# Designing an antibody against the LepA carrier domain

The target is the carrier domain of the hybrid PKS-NRPS synthetase LepA from Aspergillus flavus, and the binder is an antibody Fv, numbered sequentially along each chain. All structures and binding effects here are computed, not measured.

Target sequence: EGTDVLLRCFAAKLEAMLSLATNSVNVNMPLLDIGVDSLLAVEIRQWFLTKLYVDIPVLKVLSGDTVVEICAEAIQKF

Starting design: VH: DVQLQQSGAELVRPGASVKLSCKASGYTGDELNIHWVKQTPVHGLEWIGAINVEDGVTAYSQKFKGKATKTADKSSSTAYMELRSLTSEDSAVYYCTILDLKYFSFPYWGQGTLVTVSS VL: DIVMTQSPKSMSMSVGERVTLSCKASENVLYLLSWYQQKPEQSPKLLIYGISNRYTGVPDRFTGSGSATDFTLTLSSVQAEDLADYYCGQGLSLPFTFGAGTKLELK

The predicted pose of the binder on its target:
């Protein structure tokens, strides 16, 4: 819903960090299955802090949540 | 000085449950995430999962989903792990530890809790 | 899961000998490789993080090296207090994984 812009932006960020093709990220797939690891989780946390001023802690990024679920968390904290 | 104090040894029967505790003190880092590691002679050190003591967010190894449930009490900086439906394969030493993101490694460990499952 | 393979499984040495332990990862773990020491009936203790950085209080005789998938822990002159099991572990991908360990024994 109000998350469409954030979803596209975050998916694009993931595509860039992981060197994936444009529009290739499945937003309903867990971040871990997309390929996110502990190092990328730190970078993702910093991305949310600098772009949206919200803190998505590293363990939350690594919790098994999907792109959609992480974006919902970010919106709730915005 | 960081200390992790774990609960005492457990001798339990198959099918029972046990709840282990880990109290942290002295940690001043950005996030207090308590991680749990199982140690057996056969499998060595195995990461079970973690819990953020402040908000209760968890991460699990797929192998231990359904076996281990993690909770926390933020007022006392204590993490708990309940192991259910115990079998002899759950006999192990269980450590709590902290992942320090400065090092991406585990610099602080509790003393370990021995769980023995016997009939 | 990333498999961490350590060799040898055990070794016997005399005080003062130079010892080299191997750890190989099934996938690139970047620089997120650590070494732990565990003495009998004690908890693991962090020795080396980030491949080659000694943790606080770790003697200079411990040196970590390697890259990507092949890593080495070297003791330049083994002391009696170094009798322990040594584990490598990766902090990059979940689940975090450890090698099966190398046991150092005194002759």
């Amino acid at each position: 819903e109000g998350t469409d812009v954030l979803l596209r932006c975050f998916a694009a960020k993931l595509e860039a960090m992981l060197s994936l093709a444009t529009n290739s990220v499945n937003v309903n797939m867990p971040l871990l299955d997309i390929g996110v690891d502990s190092l990328l989780a730190v970078e993702i946390r910093q991305w949310f802090l600098t772009k949206l001023y919200v803190d998505i802690p590293v363990l939350k990024v690594l919790s098994g949540d999907t792109v959609v679920e992480i974006c919902a968390e970010a919106i709730q904290k915005f | 000085d960081v200390q992790l104090q774990q609960s005492g040894a457990e001798l339990v029967r198959p099918g029972a449950s046990v709840k282990l505790s880990c109290k942290a003190s002295g940690y001043t880092g950005d996030e207090l995430n308590i991680h749990w590691v199982k140690q057996t002679p056969v499998h060595g050190l195995e990461w079970i999962g973690a819990i953020n003591v402040e908000d209760g967010v968890t991460a699990y190894s797929q192998k231990f989903k359904g076996k281990a449930t993690k909770t926390a009490d933020k007022s006392s900086s204590t993490a708990y792990m309940e192991l259910r439906s115990l079998t002899s394969e759950d006999s192990a030493v269980y450590y709590c530890t902290i992942l320090d993101l400065k090092y991406f490694s585990f610099p602080y460990w509790g003393q370990g809790t021995l769980v023995t499952v016997s009939s | 899961d990333i498999v961490m393979t350590q060799s040898p499984k055990s070794m016997s040495m005399s005080v003062g000998e130079r010892v080299t332990l191997s750890c190989k990862a099934s996938e690139n773990v970047l620089y997120l490789l650590s070494w732990y020491q565990q003495k009998p009936e004690q908890s693991p203790k962090l020795l080396i993080y980030g491949i080659s950085n000694r943790y606080t209080g770790v003697p200079d005789r411990f040196t970590g090296s390697g890259s990507a998938t092949d890593f080495t822990l070297t003791l330049s002159s083994v002391q009696a207090e170094d009798l322990a099991d040594y584990y490598c572990g990766q902090g990059l991908s979940l689940p975090f994984t450890f090698g099966a360990g190398t046991k150092l024994e005194l002759k």

The site is mostly helical. Target L39, V42, V58, L59 and L62 offer hydrophobic surface, bordered by D37, S38, R45, P57 and K60.

Initially, heavy-chain D30 and E31 form salt bridges with target R45, while heavy-chain N33, A50 and V57 surround target L59. Heavy-chain F104 rests on target S38, L39 and V42, and the backbone of light-chain G91 and L92 hydrogen-bonds to target S38.

## Heavy-chain E31Y and A50Y

Introducing these two tyrosines is predicted to be strongly deleterious. The candidate has no reliable pose, so only the old contacts offer clues. Heavy-chain E31 pairs with target R45 and hydrogen-bonds to the target V58 backbone. Tyrosine lacks its charge, and a ring at heavy-chain 50 may crowd target L59.

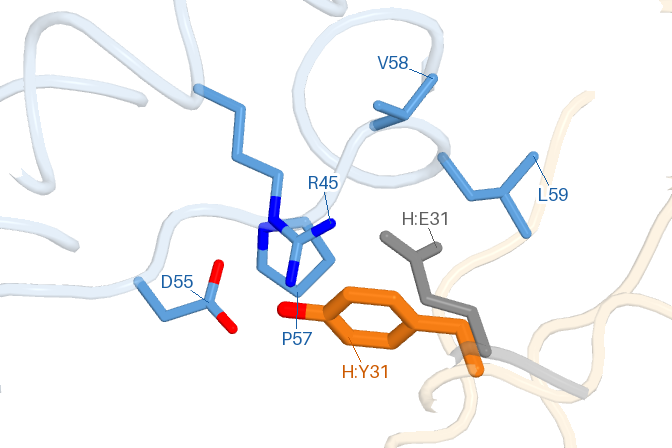
Heavy-chain E31Y near target R45, P57 and V58, with the old side chain gray, the new one orange and the target blue. Only one of the repeated predictions is pictured each time, with dashes for its possible hydrogen bonds; the text goes by what most predictions agree on, which may be fewer bonds.

## Heavy-chain A50V; light-chain L32R, L92R and F96L

With these four replacements, the candidate is expected to be a much weaker binder. Its placement is uncertain. Two arginines enter the region facing target S38 and L39, where charge could be costly to bury, but the valine or the lost phenylalanine could also be responsible.

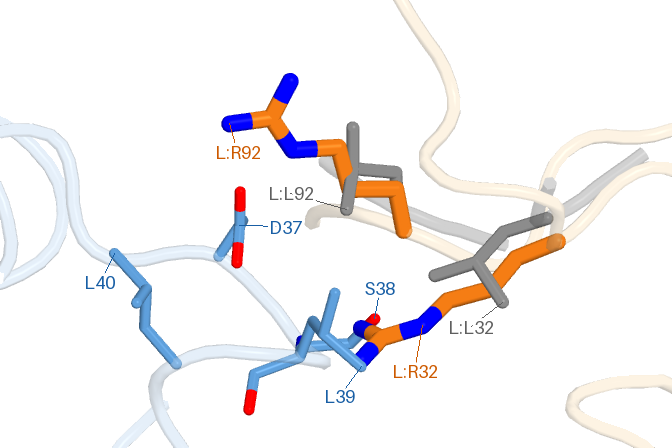
Light-chain L92R and L32R overlaid near target D37, S38 and L39.

## Light-chain Y31K and L94I

This pair of replacements is computed to be favorable. Light-chain K31 gives up the tyrosine's contact with target L39, which light-chain L30 now takes over. Light-chain I94 lies against target L62, as leucine did. The contacts do not clearly explain the gain, and both replacements are carried forward.

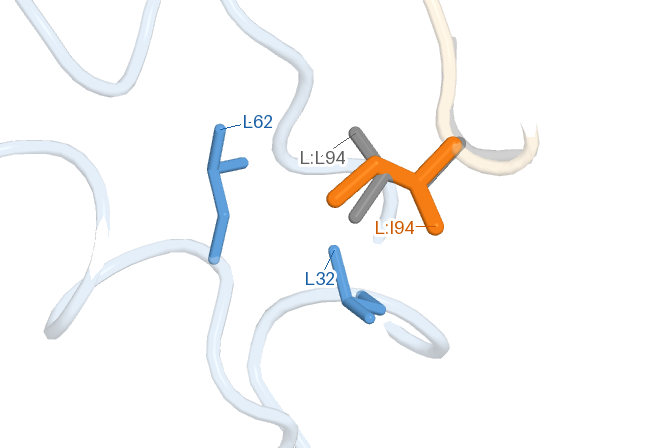
Light-chain L94I with target L32 and L62.

## Heavy-chain F104L; light-chain S93N and I94L

Together these replacements are predicted to be highly deleterious, and no dependable pose emerges. They remove the ring covering target S38, L39 and V42, add an amide near target D37 and restore leucine opposite target L62. Their separate effects cannot be read.

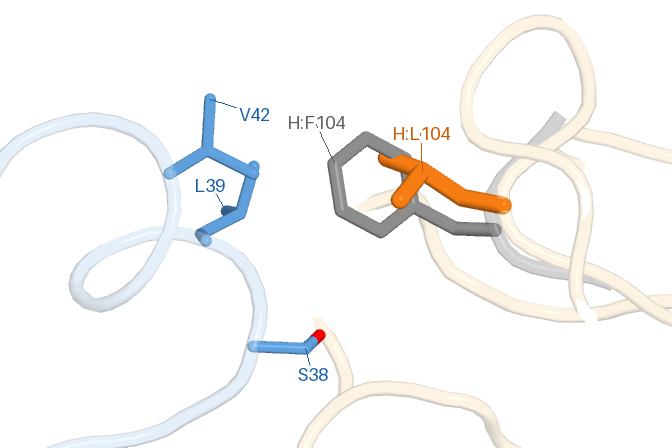
Heavy-chain F104L overlaid near target S38, L39 and V42.

## Heavy-chain D55E and F104L; light-chain L30K

This combination is expected to give a stronger binder. Heavy-chain D55 only grazed target P57; the longer glutamate packs there and forms a salt bridge with target K77, despite nearby target E73. Light-chain K30 pairs with target D37 while preserving contact with target L39, a job suited to lysine's charged tip and hydrocarbon stem.

Heavy-chain L104 keeps the phenylalanine's partners, though heavy-chain N33 slips from target L59. The new charge pairs plausibly drive the gain, and all three replacements join the best design so far.

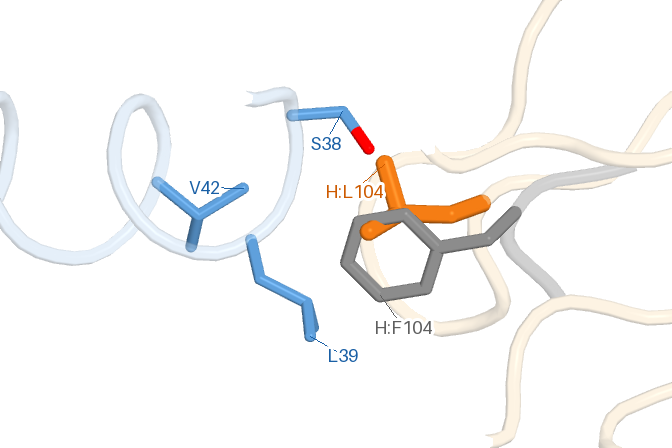
Heavy-chain F104L with target S38, L39 and V42.

## Heavy-chain N52P; light-chain G91T, L92F and S93L

These replacements are computed to be very unfavorable, leaving the pose unresolved. Threonine may distort the light-chain backbone that binds target S38, since glycine allows shapes other residues resist. Proline could likewise strain the heavy-chain loop beside target L59.

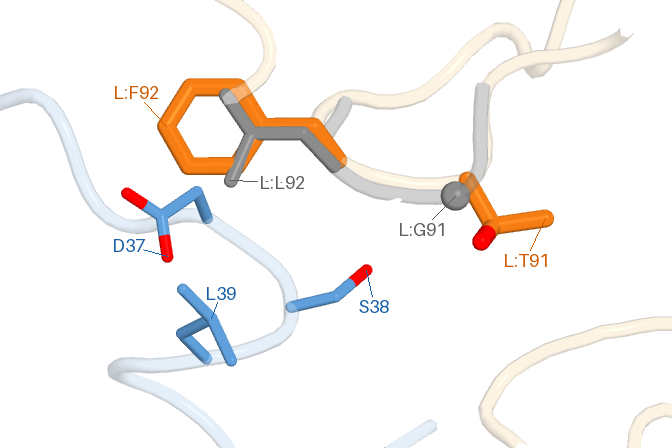
Light-chain L92F and G91T with target D37, S38 and L39.

## Heavy-chain N52D and light-chain L92F

A much weaker binder is expected from this pair. Light-chain F92 retains the hydrogen bonds to target S38, but both it and light-chain K30 lose target L39. Heavy-chain D52 still touches target L59, now placing a charge against a hydrophobic side chain. Either change may be costly.

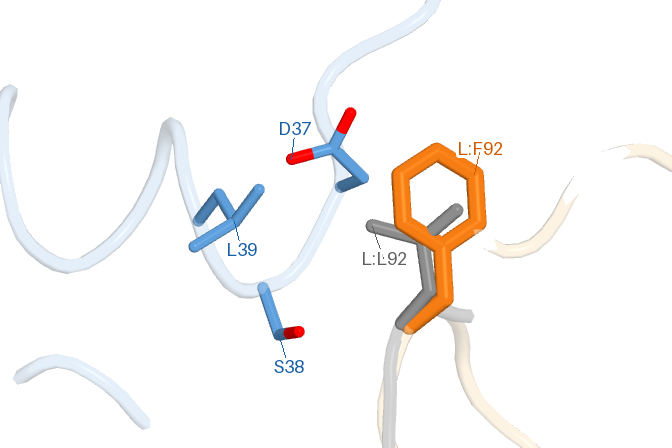
Light-chain L92F with target D37, S38 and L39.

## Heavy-chain N33W, A50Y, V57Y and T58H

Adding these four aromatic side chains is predicted to be deleterious. The antibody moves from target L59 to another surface: heavy-chain W33 meets target R8, C9 and A12, and heavy-chain Y57 hydrogen-bonds to target E15. The combined bulk probably does not fit around target L59.

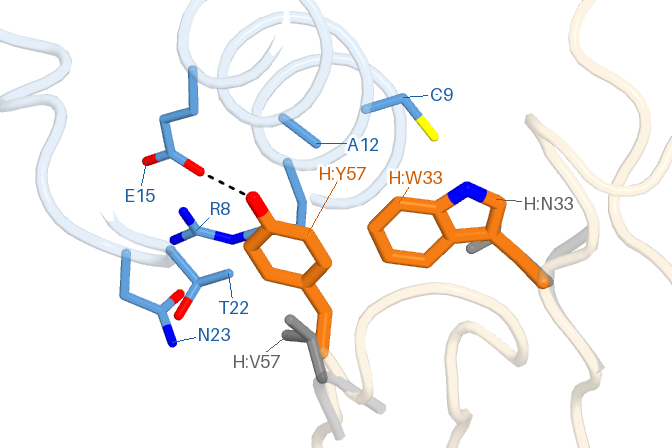
Heavy-chain V57Y and N33W with target R8, C9, A12 and E15.

## Heavy-chain D30G; light-chain L92V and S93D

This set is computed to be strongly unfavorable. Glycine removes the salt bridge from heavy-chain 30 to target R45. Light-chain V92 and K30 lose target L39, and light-chain D93 brings a negative charge near target D37. Both charge pairing and packing appear to suffer.

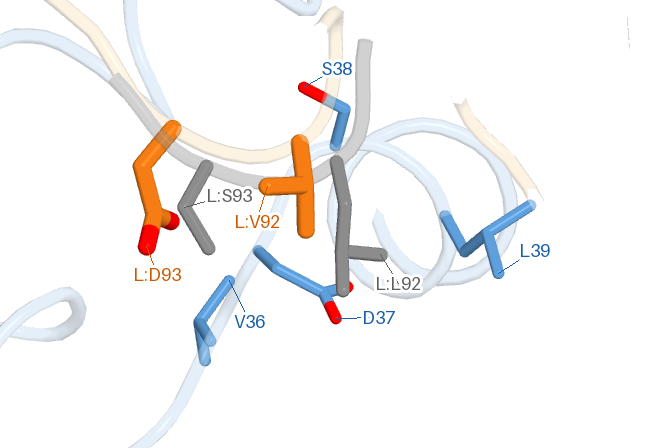
Light-chain L92V and S93D with target V36, D37, S38 and L39.

## Heavy-chain D30A and L104F; light-chain L32R

The candidate carrying these replacements is expected to be a far weaker binder. Heavy-chain 30 again loses its salt bridge with target R45, suggesting that this acid matters. However, heavy-chain F104 also trades target L39 for V58, and light-chain R32 puts a charged residue against target L39.

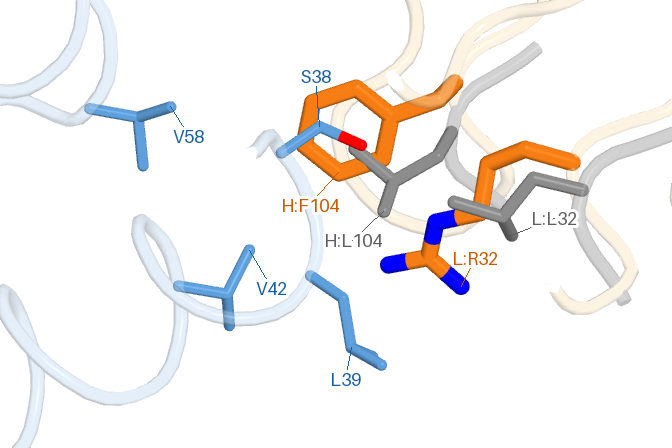
Heavy-chain L104F and light-chain L32R with target S38, L39, V42 and V58.

## Heavy-chain A50G and I51W; light-chain L32I

These three replacements are predicted to be severely deleterious. The pose shifts, moving light-chain 32 from target L39 to target I75 and F78. Heavy-chain G50 and A59 lose target L59, and heavy-chain W51 finds no stable partner. Removing the alanine's methyl group beside a bulky tryptophan may unsettle the loop.

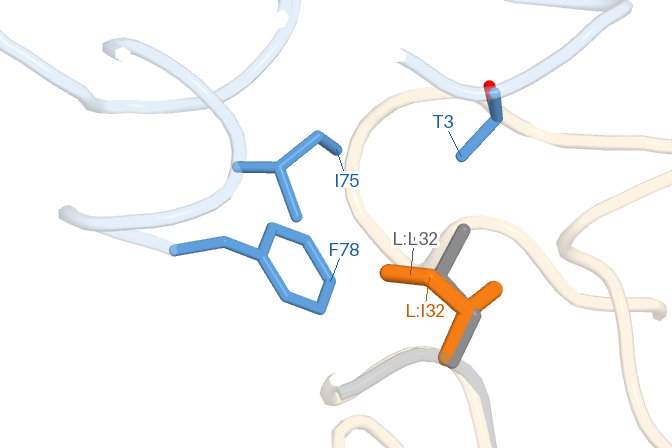
Light-chain L32I with target T3, I75 and F78.

## Heavy-chain T58N; light-chain L32N and L92I

Here the replacements are computed to be unfavorable. Light-chain I92 keeps the leucine's contacts, while on target L59, heavy-chain N33 gains contact and heavy-chain A59 loses it. Light-chain N32 still touches target L39, but a polar amide is probably a poorer partner than leucine.

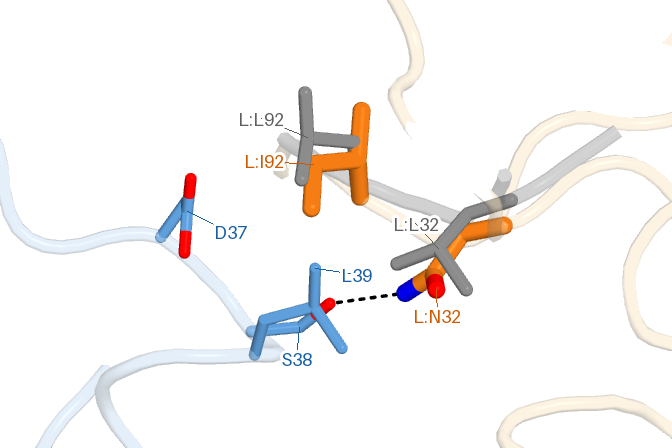
Light-chain L92I and L32N with target D37, S38 and L39.

## Heavy-chain I51V; light-chain L32V and L92R

This trio is predicted to be neutral. Light-chain V32 maintains hydrophobic contact with target L39, and heavy-chain 51 remains peripheral. Light-chain R92 leaves target L39 but gains a salt bridge to target D37, which may compensate, and its backbone still binds target S38. The best design so far stays unchanged.

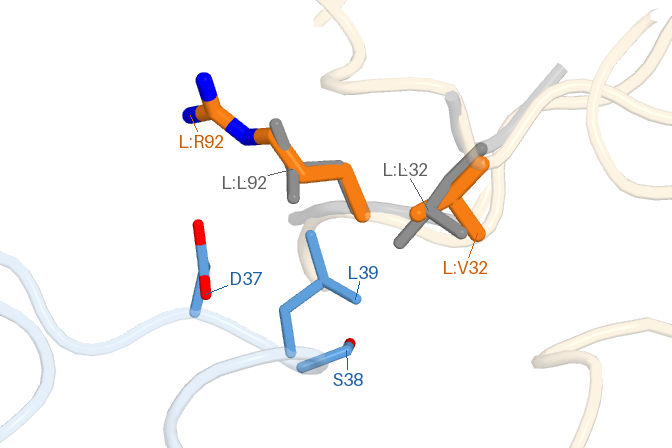
Light-chain L92R and L32V with target D37, S38 and L39.

## Heavy-chain N33D, V57Y and S105A; light-chain S93N

These four replacements are predicted to be beneficial. Heavy-chain V57 touched target L59 and K60; tyrosine extends across target P57, K60 and E73 and hydrogen-bonds to target E73 and K77. Its ring and hydroxyl suit this boundary between hydrophobic and charged surface.

Heavy-chain D33 now packs against target L59, and heavy-chain E31 gains a hydrogen bond to that residue's backbone. Heavy-chain A105 and light-chain N93 make little or no contact. The tyrosine is a likely contributor, although its effect is not isolated. All four are carried forward.

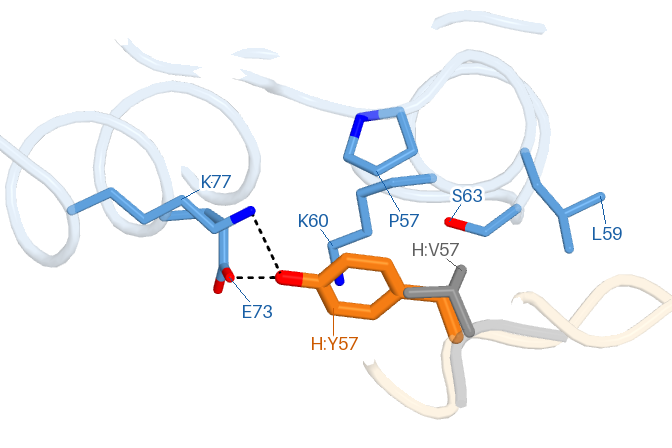
Heavy-chain V57Y with target P57, K60, E73 and K77.

## Light-chain L92I and I94F

The effect of this pair is computed to be neutral. Light-chain I92 preserves the existing contacts, and light-chain F94 reaches target L59 as well as L62. Heavy-chain D33 and E31 lose their contacts with target L59, perhaps offsetting the gain. Neither replacement is kept.

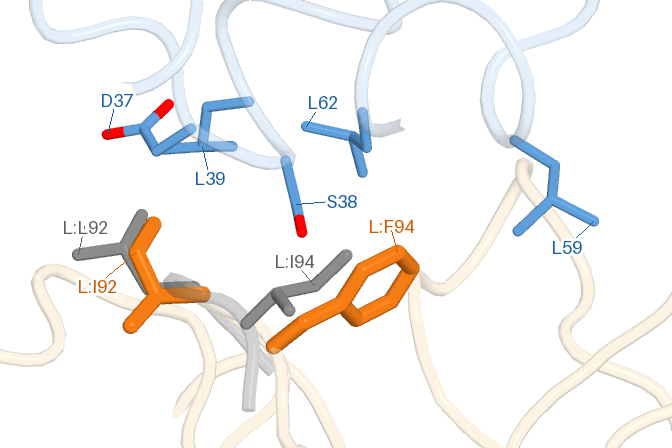
Light-chain L92I and I94F with target D37, S38, L39, L59 and L62.

## Heavy-chain E31G, N52F, E55T and L104I

With these replacements, a much weaker binder is expected. Heavy-chain G31 loses the salt bridge to target R45 and the hydrogen bonds to the target V58 and L59 backbone. Heavy-chain T55 gives up the charge pair with target K77, and heavy-chain I104 only skims target S38 and L39. New packing between heavy-chain F52 and target P57 apparently cannot compensate.

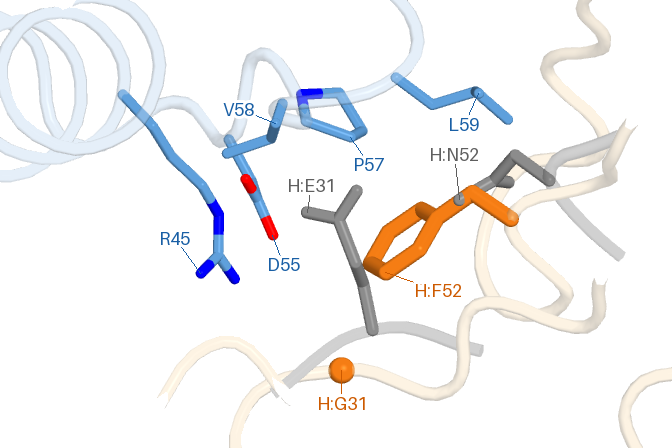
Heavy-chain E31G and N52F with target R45, P57, V58 and L59.

## The resulting design

The best design overall carries heavy-chain N33D, D55E, V57Y, F104L and S105A, with light-chain L30K, Y31K, S93N and L94I. It is expected to be a much stronger binder than the start, and its interface is predicted with confidence.

Final design: VH: DVQLQQSGAELVRPGASVKLSCKASGYTGDELDIHWVKQTPVHGLEWIGAINVEEGYTAYSQKFKGKATKTADKSSSTAYMELRSLTSEDSAVYYCTILDLKYLAFPYWGQGTLVTVSS VL: DIVMTQSPKSMSMSVGERVTLSCKASENVKKLLSWYQQKPEQSPKLLIYGISNRYTGVPDRFTGSGSATDFTLTLSSVQAEDLADYYCGQGLNIPFTFGAGTKLELK

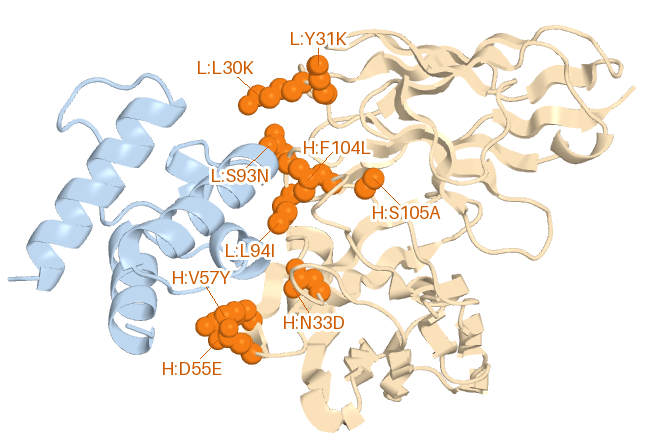
The final complex, with the target pale blue, the binder pale orange and side chains that differ from the start as orange spheres.

## What this target wants

The predictions favor hydrophobic packing ringed by complementary charges. Acids at heavy-chain 30 and 31 engage target R45, glutamate at heavy-chain 55 meets target K77, and lysine at light-chain 30 meets target D37. Tyrosine at heavy-chain 57 adds packing and hydrogen bonds around target E73 and K77.

In the center, they favor alanine at heavy-chain 50 against target L59, leucine at heavy-chain 101 against target V58, and aliphatic side chains at heavy-chain 104 and light-chain 32 against target L39. Light-chain 94 suits isoleucine or phenylalanine opposite target L62. The backbone of light-chain G91 and L92 holds target S38, with isoleucine or arginine also tolerated at light-chain 92.

The predictions argue against removing the acids facing target R45, crowding heavy-chain 50, making light-chain 32 polar, or placing phenylalanine at light-chain 92. Because every candidate combines replacements, these preferences for individual positions remain inferences.